The target is WcaK, a polysaccharide pyruvyl transferase family protein from Mesorhizobium. Its site is a hydrophobic patch formed by loops and helices, with several arginines around the rim.

Target sequence: MIVHADPSIVSDNTGDVIISHYAKNELRRMFPNDHIVSVPTQTMTISRRLNSLLSNARAIVVGGSNLLSGRYPRIRQWANMSMFAPHREKVHLIGCGWHSYEKRNLPFNGVLLRSALGKNGLHSVRDAYTKSKLAANGIPSWNTGCPTMWGLSGEYPSKSEDSVGRIIFTLTHYRKNAARDKALLSYVRSLGKEMYFWPQSPQDTLYLRELVGNDKVFRVIGETISSVEEIADGSAIYIGTRLHGAIHLLNRSVPVFVAAIDNRAIEIGRDTGLPLIDIRNLPVGFPTGAGTHIRMPQEEIAAWKKAVQERIDG

Starting minibinder, 67 residues: LLEEFIQELKDLGLNDEQVRVMALVFKDVQNGEGADAMFELAEYPEKKDYDSFNKLLDEKRKIYDAR

Co-folded model of the target and the binder:
Amino acid sequence: MIVHADPSIVSDNTGDVIISHYAKNELRRMFPNDHIVSVPTQTMTISRRLNSLLSNARAIVVGGSNLLSGRYPRIRQWANMSMFAPHREKVHLIGCGWHSYEKRNLPFNGVLLRSALGKNGLHSVRDAYTKSKLAANGIPSWNTGCPTMWGLSGEYPSKSEDSVGRIIFTLTHYRKNAARDKALLSYVRSLGKEMYFWPQSPQDTLYLRELVGNDKVFRVIGETISSVEEIADGSAIYIGTRLHGAIHLLNRSVPVFVAAIDNRAIEIGRDTGLPLIDIRNLPVGFPTGAGTHIRMPQEEIAAWKKAVQERIDG
Amino acid sequence: LLEEFIQELKDLGLNDEQVRVMALVFKDVQNGEGADAMFELAEYPEKKDYDSFNKLLDEKRKIYDAR
């Protein structure tokens, strides 16, 4: 059996659910004859039973959220990292990213990172920044991009304004900026389409209401993937700050425009062609363009998959 | 890995007893424990709070010496 160290366990973030959904589907395709056992990354508790499960696994595949950092005391996405240390030589990353831009590690954090990522680890990372940070800590990796995008290489035509009836939009409650976010809401409203707010956590809805009250023009839907599926039709576009919500909708052939508010969105946009809008310099009028061309590193993805399959089956 | 950790300790100017205790904390991390202590010990030198660093390290020394 294969263990997936799954960041969506004990997470109230729909983005983590989306990431783990796509990562787990890739693992099922790679290892169709193995049971995939999911274990948490965000727990604070070391479990003897959980450690026994890790001991019995043929491989432990971790990710793919932004769970890597040189400053681990300040992030919780891999709170139980030390639990993986006895098993580090069968730990492999799948589409992991760096938590934030960092000048340097805290003291000892490079050694701690290598205590969980052994010499035999085969690592898929989501961006060039993460690859560079791992290399600076003596850890080689493949820049595969995010597993949520591995099936997206190709062309995605733009829609004319007349064909659009709906805007699906998001906010990010743990990255609040009232002036910036009000400007984004005013922009989306100015486009004159039906507006559907897709919360990625309960707190996103509370934040929307903090900014605009109970204004009924902002139609709030459920926080699940199923909730957005009901309105993600041929007349929809996406404009929002939630990166993986955008990527999921692009997998559904909905045109997307990501208002980049962190390093993840900036680097994925640069590396893949995922459309960004500058939230500090919002466009005037309907977002236009020649369409979206997504570029994924297919050779790096294939090389990582082959390497992991050969390590486990060879 | 231990050799690289020992070099970081020497670069911080830790004495031999402090290096010994830090190596034991590192062994706990390798056994799936002690990460919180290691992160605290990393934050204090970053903040230049050597009093808290030395206090926590001495608390760990007492625990290990009692085993």

All the structures and binding effects described here were computed, not measured.

In the starting model, binder Phe5, Leu9, Leu12, Met22 and Met38 surrounded target Phe108, while binder Leu1 and Phe26 lay against target Val111. Binder Glu4, Glu43 and Glu46 formed salt bridges with target Arg114, Arg74 and Arg104, respectively. Each trial edited the best binder so far, called the parent sequence, and was compared with it.

Trial 1, p.Leu1Val, left predicted binding about the same. At the binder's N-terminus, leucine had rested against target Val111, Arg114 and Ser115. Valine lost Ser115, while binder Glu8 gained a hydrogen bond to the backbone of target Phe108. A somewhat shorter hydrophobic side chain seemed adequate, but the edit was not kept.

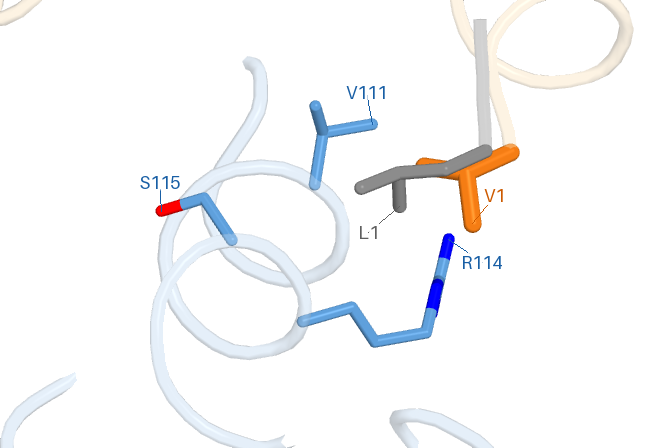
The p.Leu1Val edit beside target Val111, Arg114 and Ser115, with the old side chain gray, the new one orange and target residues blue. Dashes in these pictures mark polar contacts in a single prediction; some don't hold up in repeat predictions, and the text doesn't count them.

In trial 2, p.Glu8Phe was predicted to weaken binding. This helix 1 glutamate had only grazed target Phe108 and Val111. An aromatic ring might seem suited to such neighbors, but the variant could not be placed reliably on the target, so no contacts explained the loss.

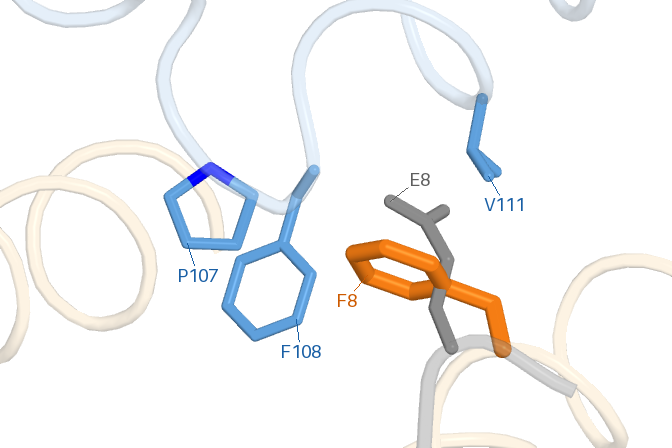
The p.Glu8Phe edit near target Pro107, Phe108 and Val111.

Trial 3 combined p.Glu4Asp and p.Val29Leu, and predicted binding was essentially unchanged. The shorter aspartate in helix 1 lost the salt bridge to target Arg114, while the longer leucine in helix 2 firmed up faint contacts with target Leu112 and Ser115. Binder Leu1 also slipped off target Val111 and Ser115. Gains and losses may have cancelled, and neither edit was kept.

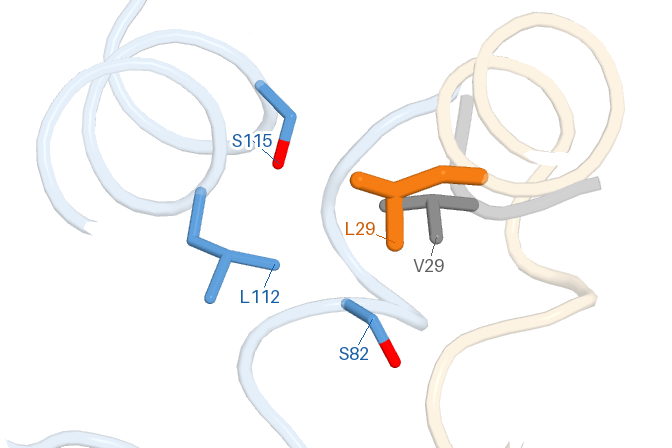
The p.Val29Leu edit with target Ser82, Leu112 and Ser115.

Trial 4, p.Asp36Ala, made no appreciable difference to predicted binding. The helix 3 aspartate had just brushed target Met44, and alanine found no lasting partner, suggesting that this side chain contributed little. The parent sequence stayed as it was.

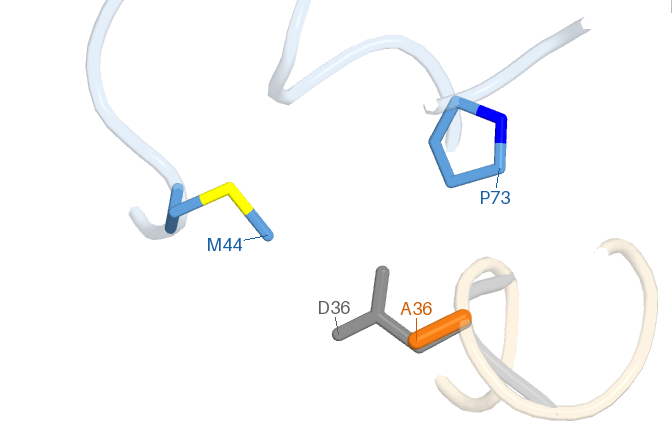
The p.Asp36Ala edit near target Met44 and Pro73.

With p.Met38Arg and p.Leu41Arg in trial 5, predicted binding was weaker. In helix 3, binder Met38 had nestled against target Phe108 and Leu112, with binder Leu41 at the fringe of Phe108. The variant gave no dependable model of the complex. Burying charge against a hydrophobic patch is costly, which may be the reason, though neither edit was tested alone.

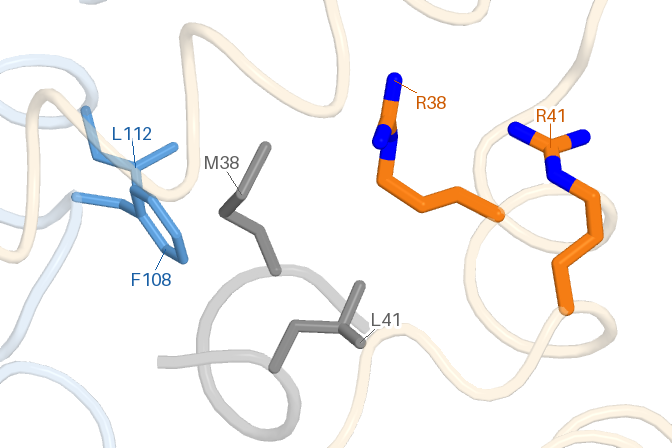
The p.Met38Arg and p.Leu41Arg variant laid onto the earlier design's pose, with target Phe108 and Leu112.

Trial 6 paired p.Leu12Ile with p.Gly32Asn and was predicted to diminish binding. Binder Leu12 in helix 1 had contacted target Phe108, and the loop residue Gly32 had skimmed target Ser82, Met83, Ala85 and Pro86. Isoleucine branches closer to the backbone, and asparagine needs more room than glycine, so either could have disturbed the fit. The variant's placement was too uncertain to tell.

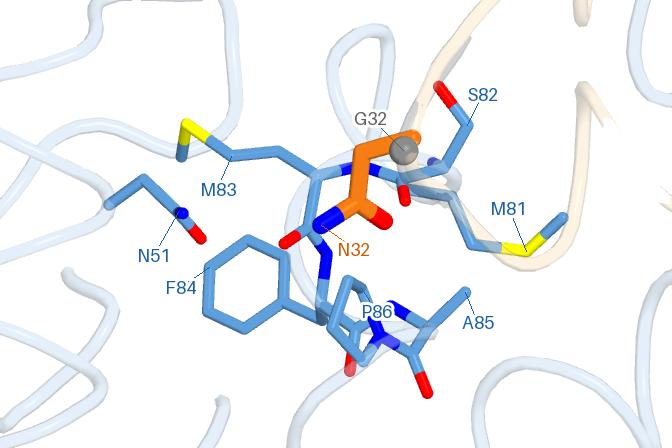
The p.Gly32Asn edit laid onto the earlier design's pose, near target Ser82, Met83, Ala85 and Pro86.

In trial 7, p.Gly34Pro was predicted to strengthen binding greatly. Glycine, in the loop before helix 3, had no stable target contact, and proline made only glancing ones with target Thr45 and Ser82. Elsewhere, the backbone of binder Glu33 gained a hydrogen bond to target Ser82, and binder Glu8 gained one to the backbone of target Phe108, although binder Met22 lost its contact with Phe108. Proline restricts backbone motion, so it may have held the loop in a shape suited to the target. This variant became the parent sequence.

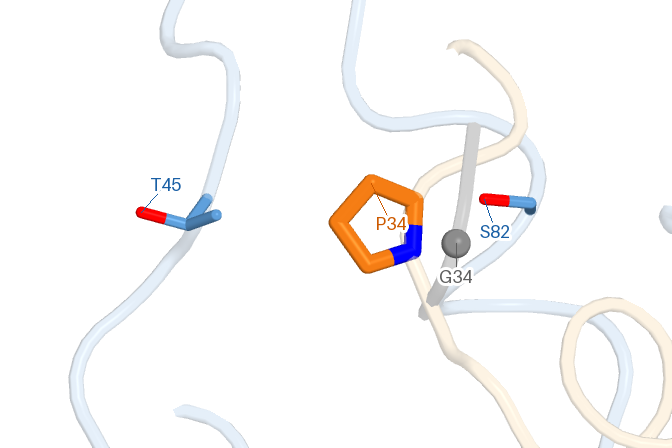
The p.Gly34Pro edit near target Thr45 and Ser82, with the old binder laid onto the new pose.

Trial 8 combined p.Leu9Ser and p.Phe39Gly, and predicted binding was far stronger. Binder Leu9 in helix 1 had leaned on target Phe108, and binder Phe39 in helix 3 had covered target Tyr72, Pro73 and Leu112. Their small replacements hardly reached the target. However, binder Met22 regained target Phe108, and binder Phe26 gained target Leu112 and Ser115, while binder Ala42 lost Phe108. Removing bulk may have let helix 2 settle closer, but neither edit could be credited alone. Both joined Pro34 in the parent sequence.

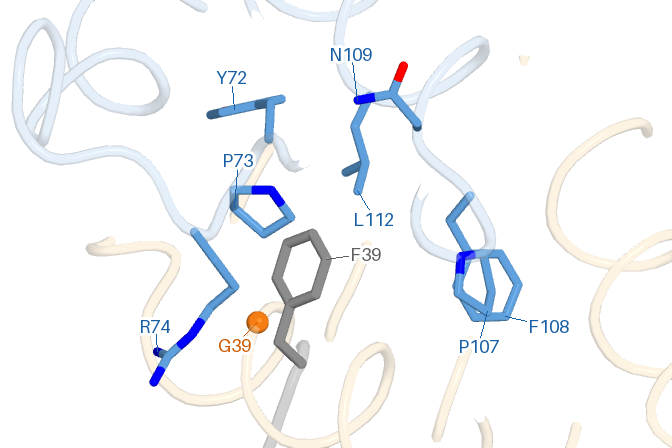
The p.Phe39Gly edit among target residues including Tyr72, Pro73, Arg74 and Leu112.

Trial 9, with p.Leu1Phe and p.Glu8Ser, was predicted to weaken binding sharply. Phenylalanine kept leucine's contacts with target Val111, Arg114 and Ser115, and serine, like the parent's glutamate, lay against target Phe108. Binder Phe26 lost target Ser115, while binder Glu43 added close contact with target Arg74. These modest shifts did not account for so large a drop, and the pair was discarded.

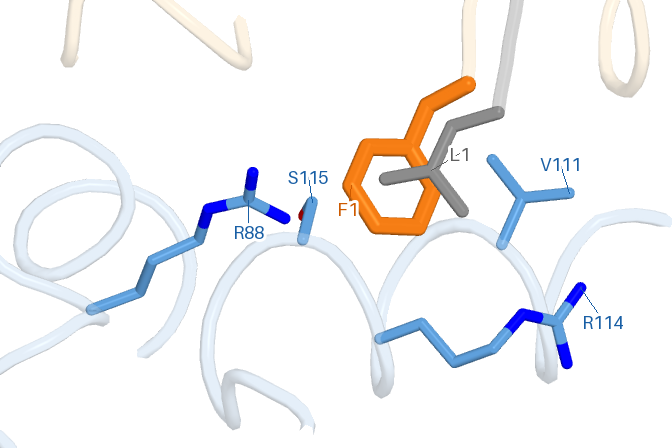
The p.Leu1Phe edit with target Arg88, Val111, Arg114 and Ser115.

After p.Glu46Asp in trial 10, predicted binding was much weaker. In the parent sequence, this helix 3 glutamate now paired with target Arg71. Aspartate kept that salt bridge, added one to target Arg104 and met target Leu106 and Pro107. Among other shifts, binder Asp36 gained a salt bridge to target Arg76, and binder Phe26 lost target Ser115. The shorter acid might have drawn the binder into a poorer position, but the contacts alone did not explain the result.

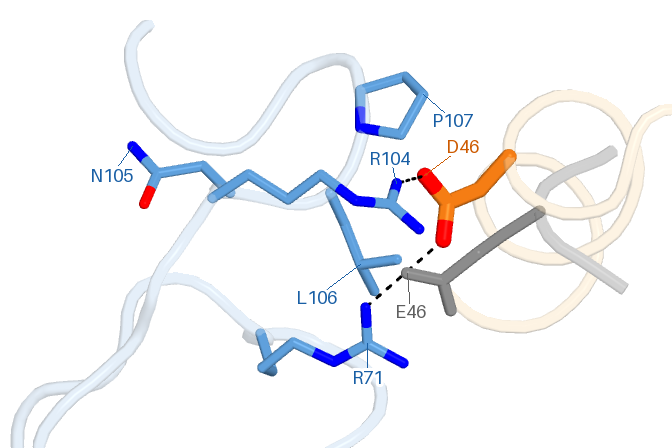
The p.Glu46Asp edit near target Arg71, Arg104, Leu106 and Pro107.

Together, p.Ala35Leu and p.Glu46Asn in trial 11 were predicted to diminish binding greatly. Binder Ala35, in the loop, had sat against target Pro73. Leucine instead met target Met81 and Ser82 and made a backbone hydrogen bond to target Arg76. The neutral asparagine exchanged the salt bridge with target Arg71 for contact with target Leu106. The lost charge, the altered loop contacts or both could have been responsible.

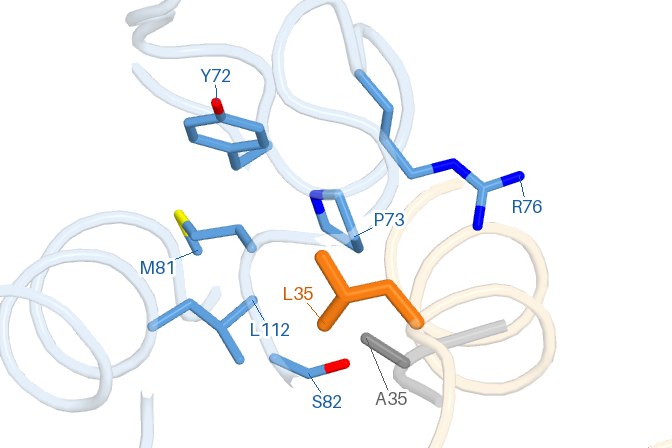
The p.Ala35Leu edit near target Pro73, Arg76, Met81 and Ser82.

In trial 12, p.Leu1Ala made predicted binding far weaker. Where leucine had spanned target Val111, Arg114 and Ser115, alanine scarcely reached Val111. New contacts from binder Ala35 to target Tyr72 and binder Glu43 to target Arg74 apparently did not compensate. Since valine had been tolerated, albeit in an earlier parent sequence, this position probably needed more hydrophobic surface than a methyl group offers.

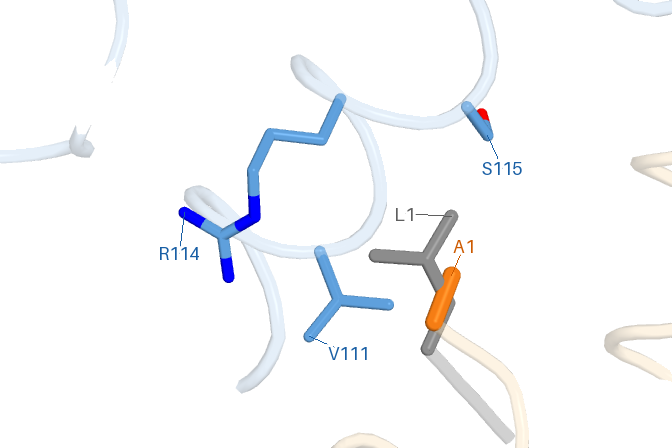
The p.Leu1Ala edit beside target Val111, Arg114 and Ser115.

Trial 13 paired p.Phe5Met with p.Glu46Phe and was predicted to weaken binding severely. Methionine in helix 1 preserved the contacts with target Phe108 and Val111. The new Phe46 gave up the salt bridge to target Arg71 and lay across target Arg104, Leu106 and Pro107, and binder Ala42 also gained Pro107. Losing a rigid ring at position 5 or a charge at position 46 could each have been costly.

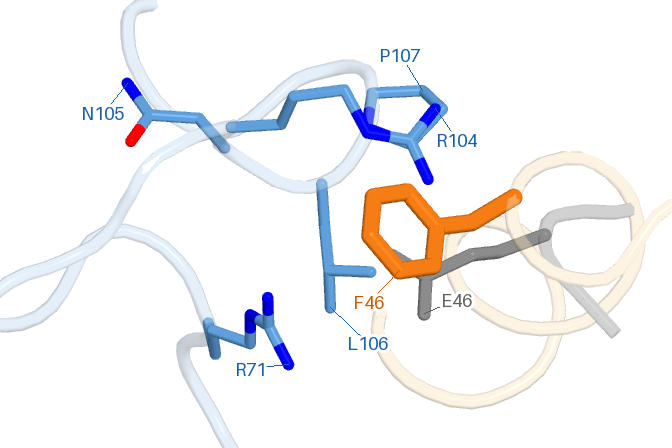
The p.Glu46Phe edit near target Arg71, Arg104, Leu106 and Pro107.

With p.Gln30Met and p.Ala35Trp in trial 14, predicted binding was much weaker. The helix 2 glutamine had lightly touched target Ala85 and Pro86, whereas methionine met target Ser115. Tryptophan kept alanine's contact with target Pro73, spread over target Tyr72, Arg76, Met81 and Ser82, and hydrogen-bonded to Ser82. These added contacts did not explain the loss, though the large ring may have strained the binder's loop.

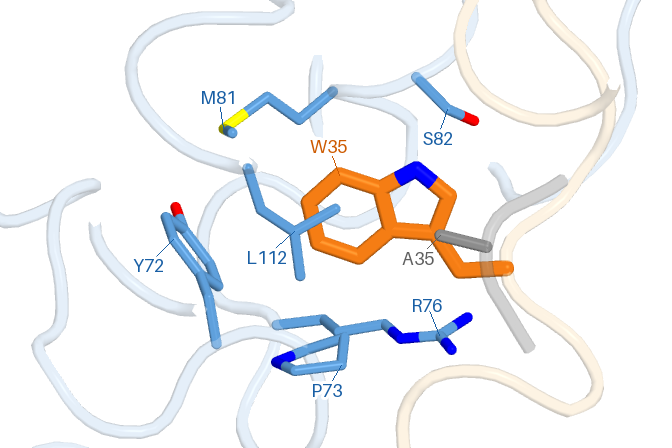
The p.Ala35Trp edit among target Tyr72, Pro73, Arg76, Met81 and Ser82.

The best design overall came from trial 8. It carried p.Leu9Ser, p.Gly34Pro and p.Phe39Gly, which together were predicted to boost binding greatly over the start, and its interface was modelled with confidence.

Final sequence: LLEEFIQESKDLGLNDEQVRVMALVFKDVQNGEPADAMGELAEYPEKKDYDSFNKLLDEKRKIYDAR

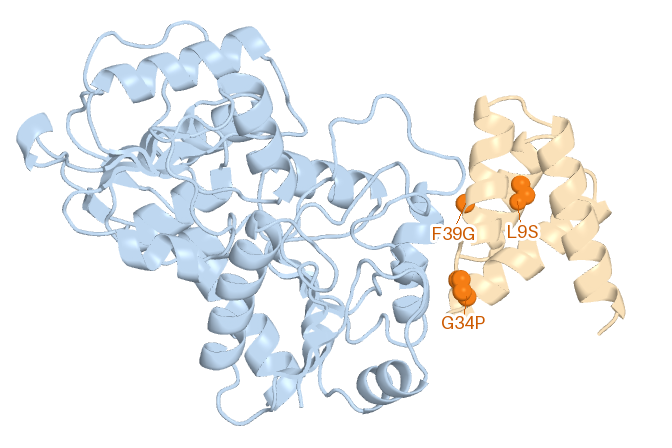
The whole final complex, with the target pale blue, the binder pale orange and side chains that differ from the start as orange spheres.

Against this target, the predictions favor a hydrophobic center with acidic edges. Binder Leu1, Phe5, Leu12, Met22, Phe26 and Met38 covered the patch around target Phe108, Val111 and Leu112, with binder Glu8 alongside. Binder Glu4, Glu43 and Glu46 paired with target Arg114, Arg74 and Arg71, and at position 46 even aspartate was a poor substitute. The predictions also favor proline at binder position 34, beside the backbone hydrogen bond to target Ser82, and small residues at binder positions 9 and 39, which were tested only together.

They argue against trimming binder Leu1 to alanine, placing phenylalanine at position 8 or replacing Glu46. Less certainly, because those edits came in pairs, they disfavor arginine at positions 38 and 41 and bulky side chains at position 35. Extra contacts were an unreliable guide here, and the modelled site seemed to prefer side chains sized to let the whole hydrophobic face settle into place.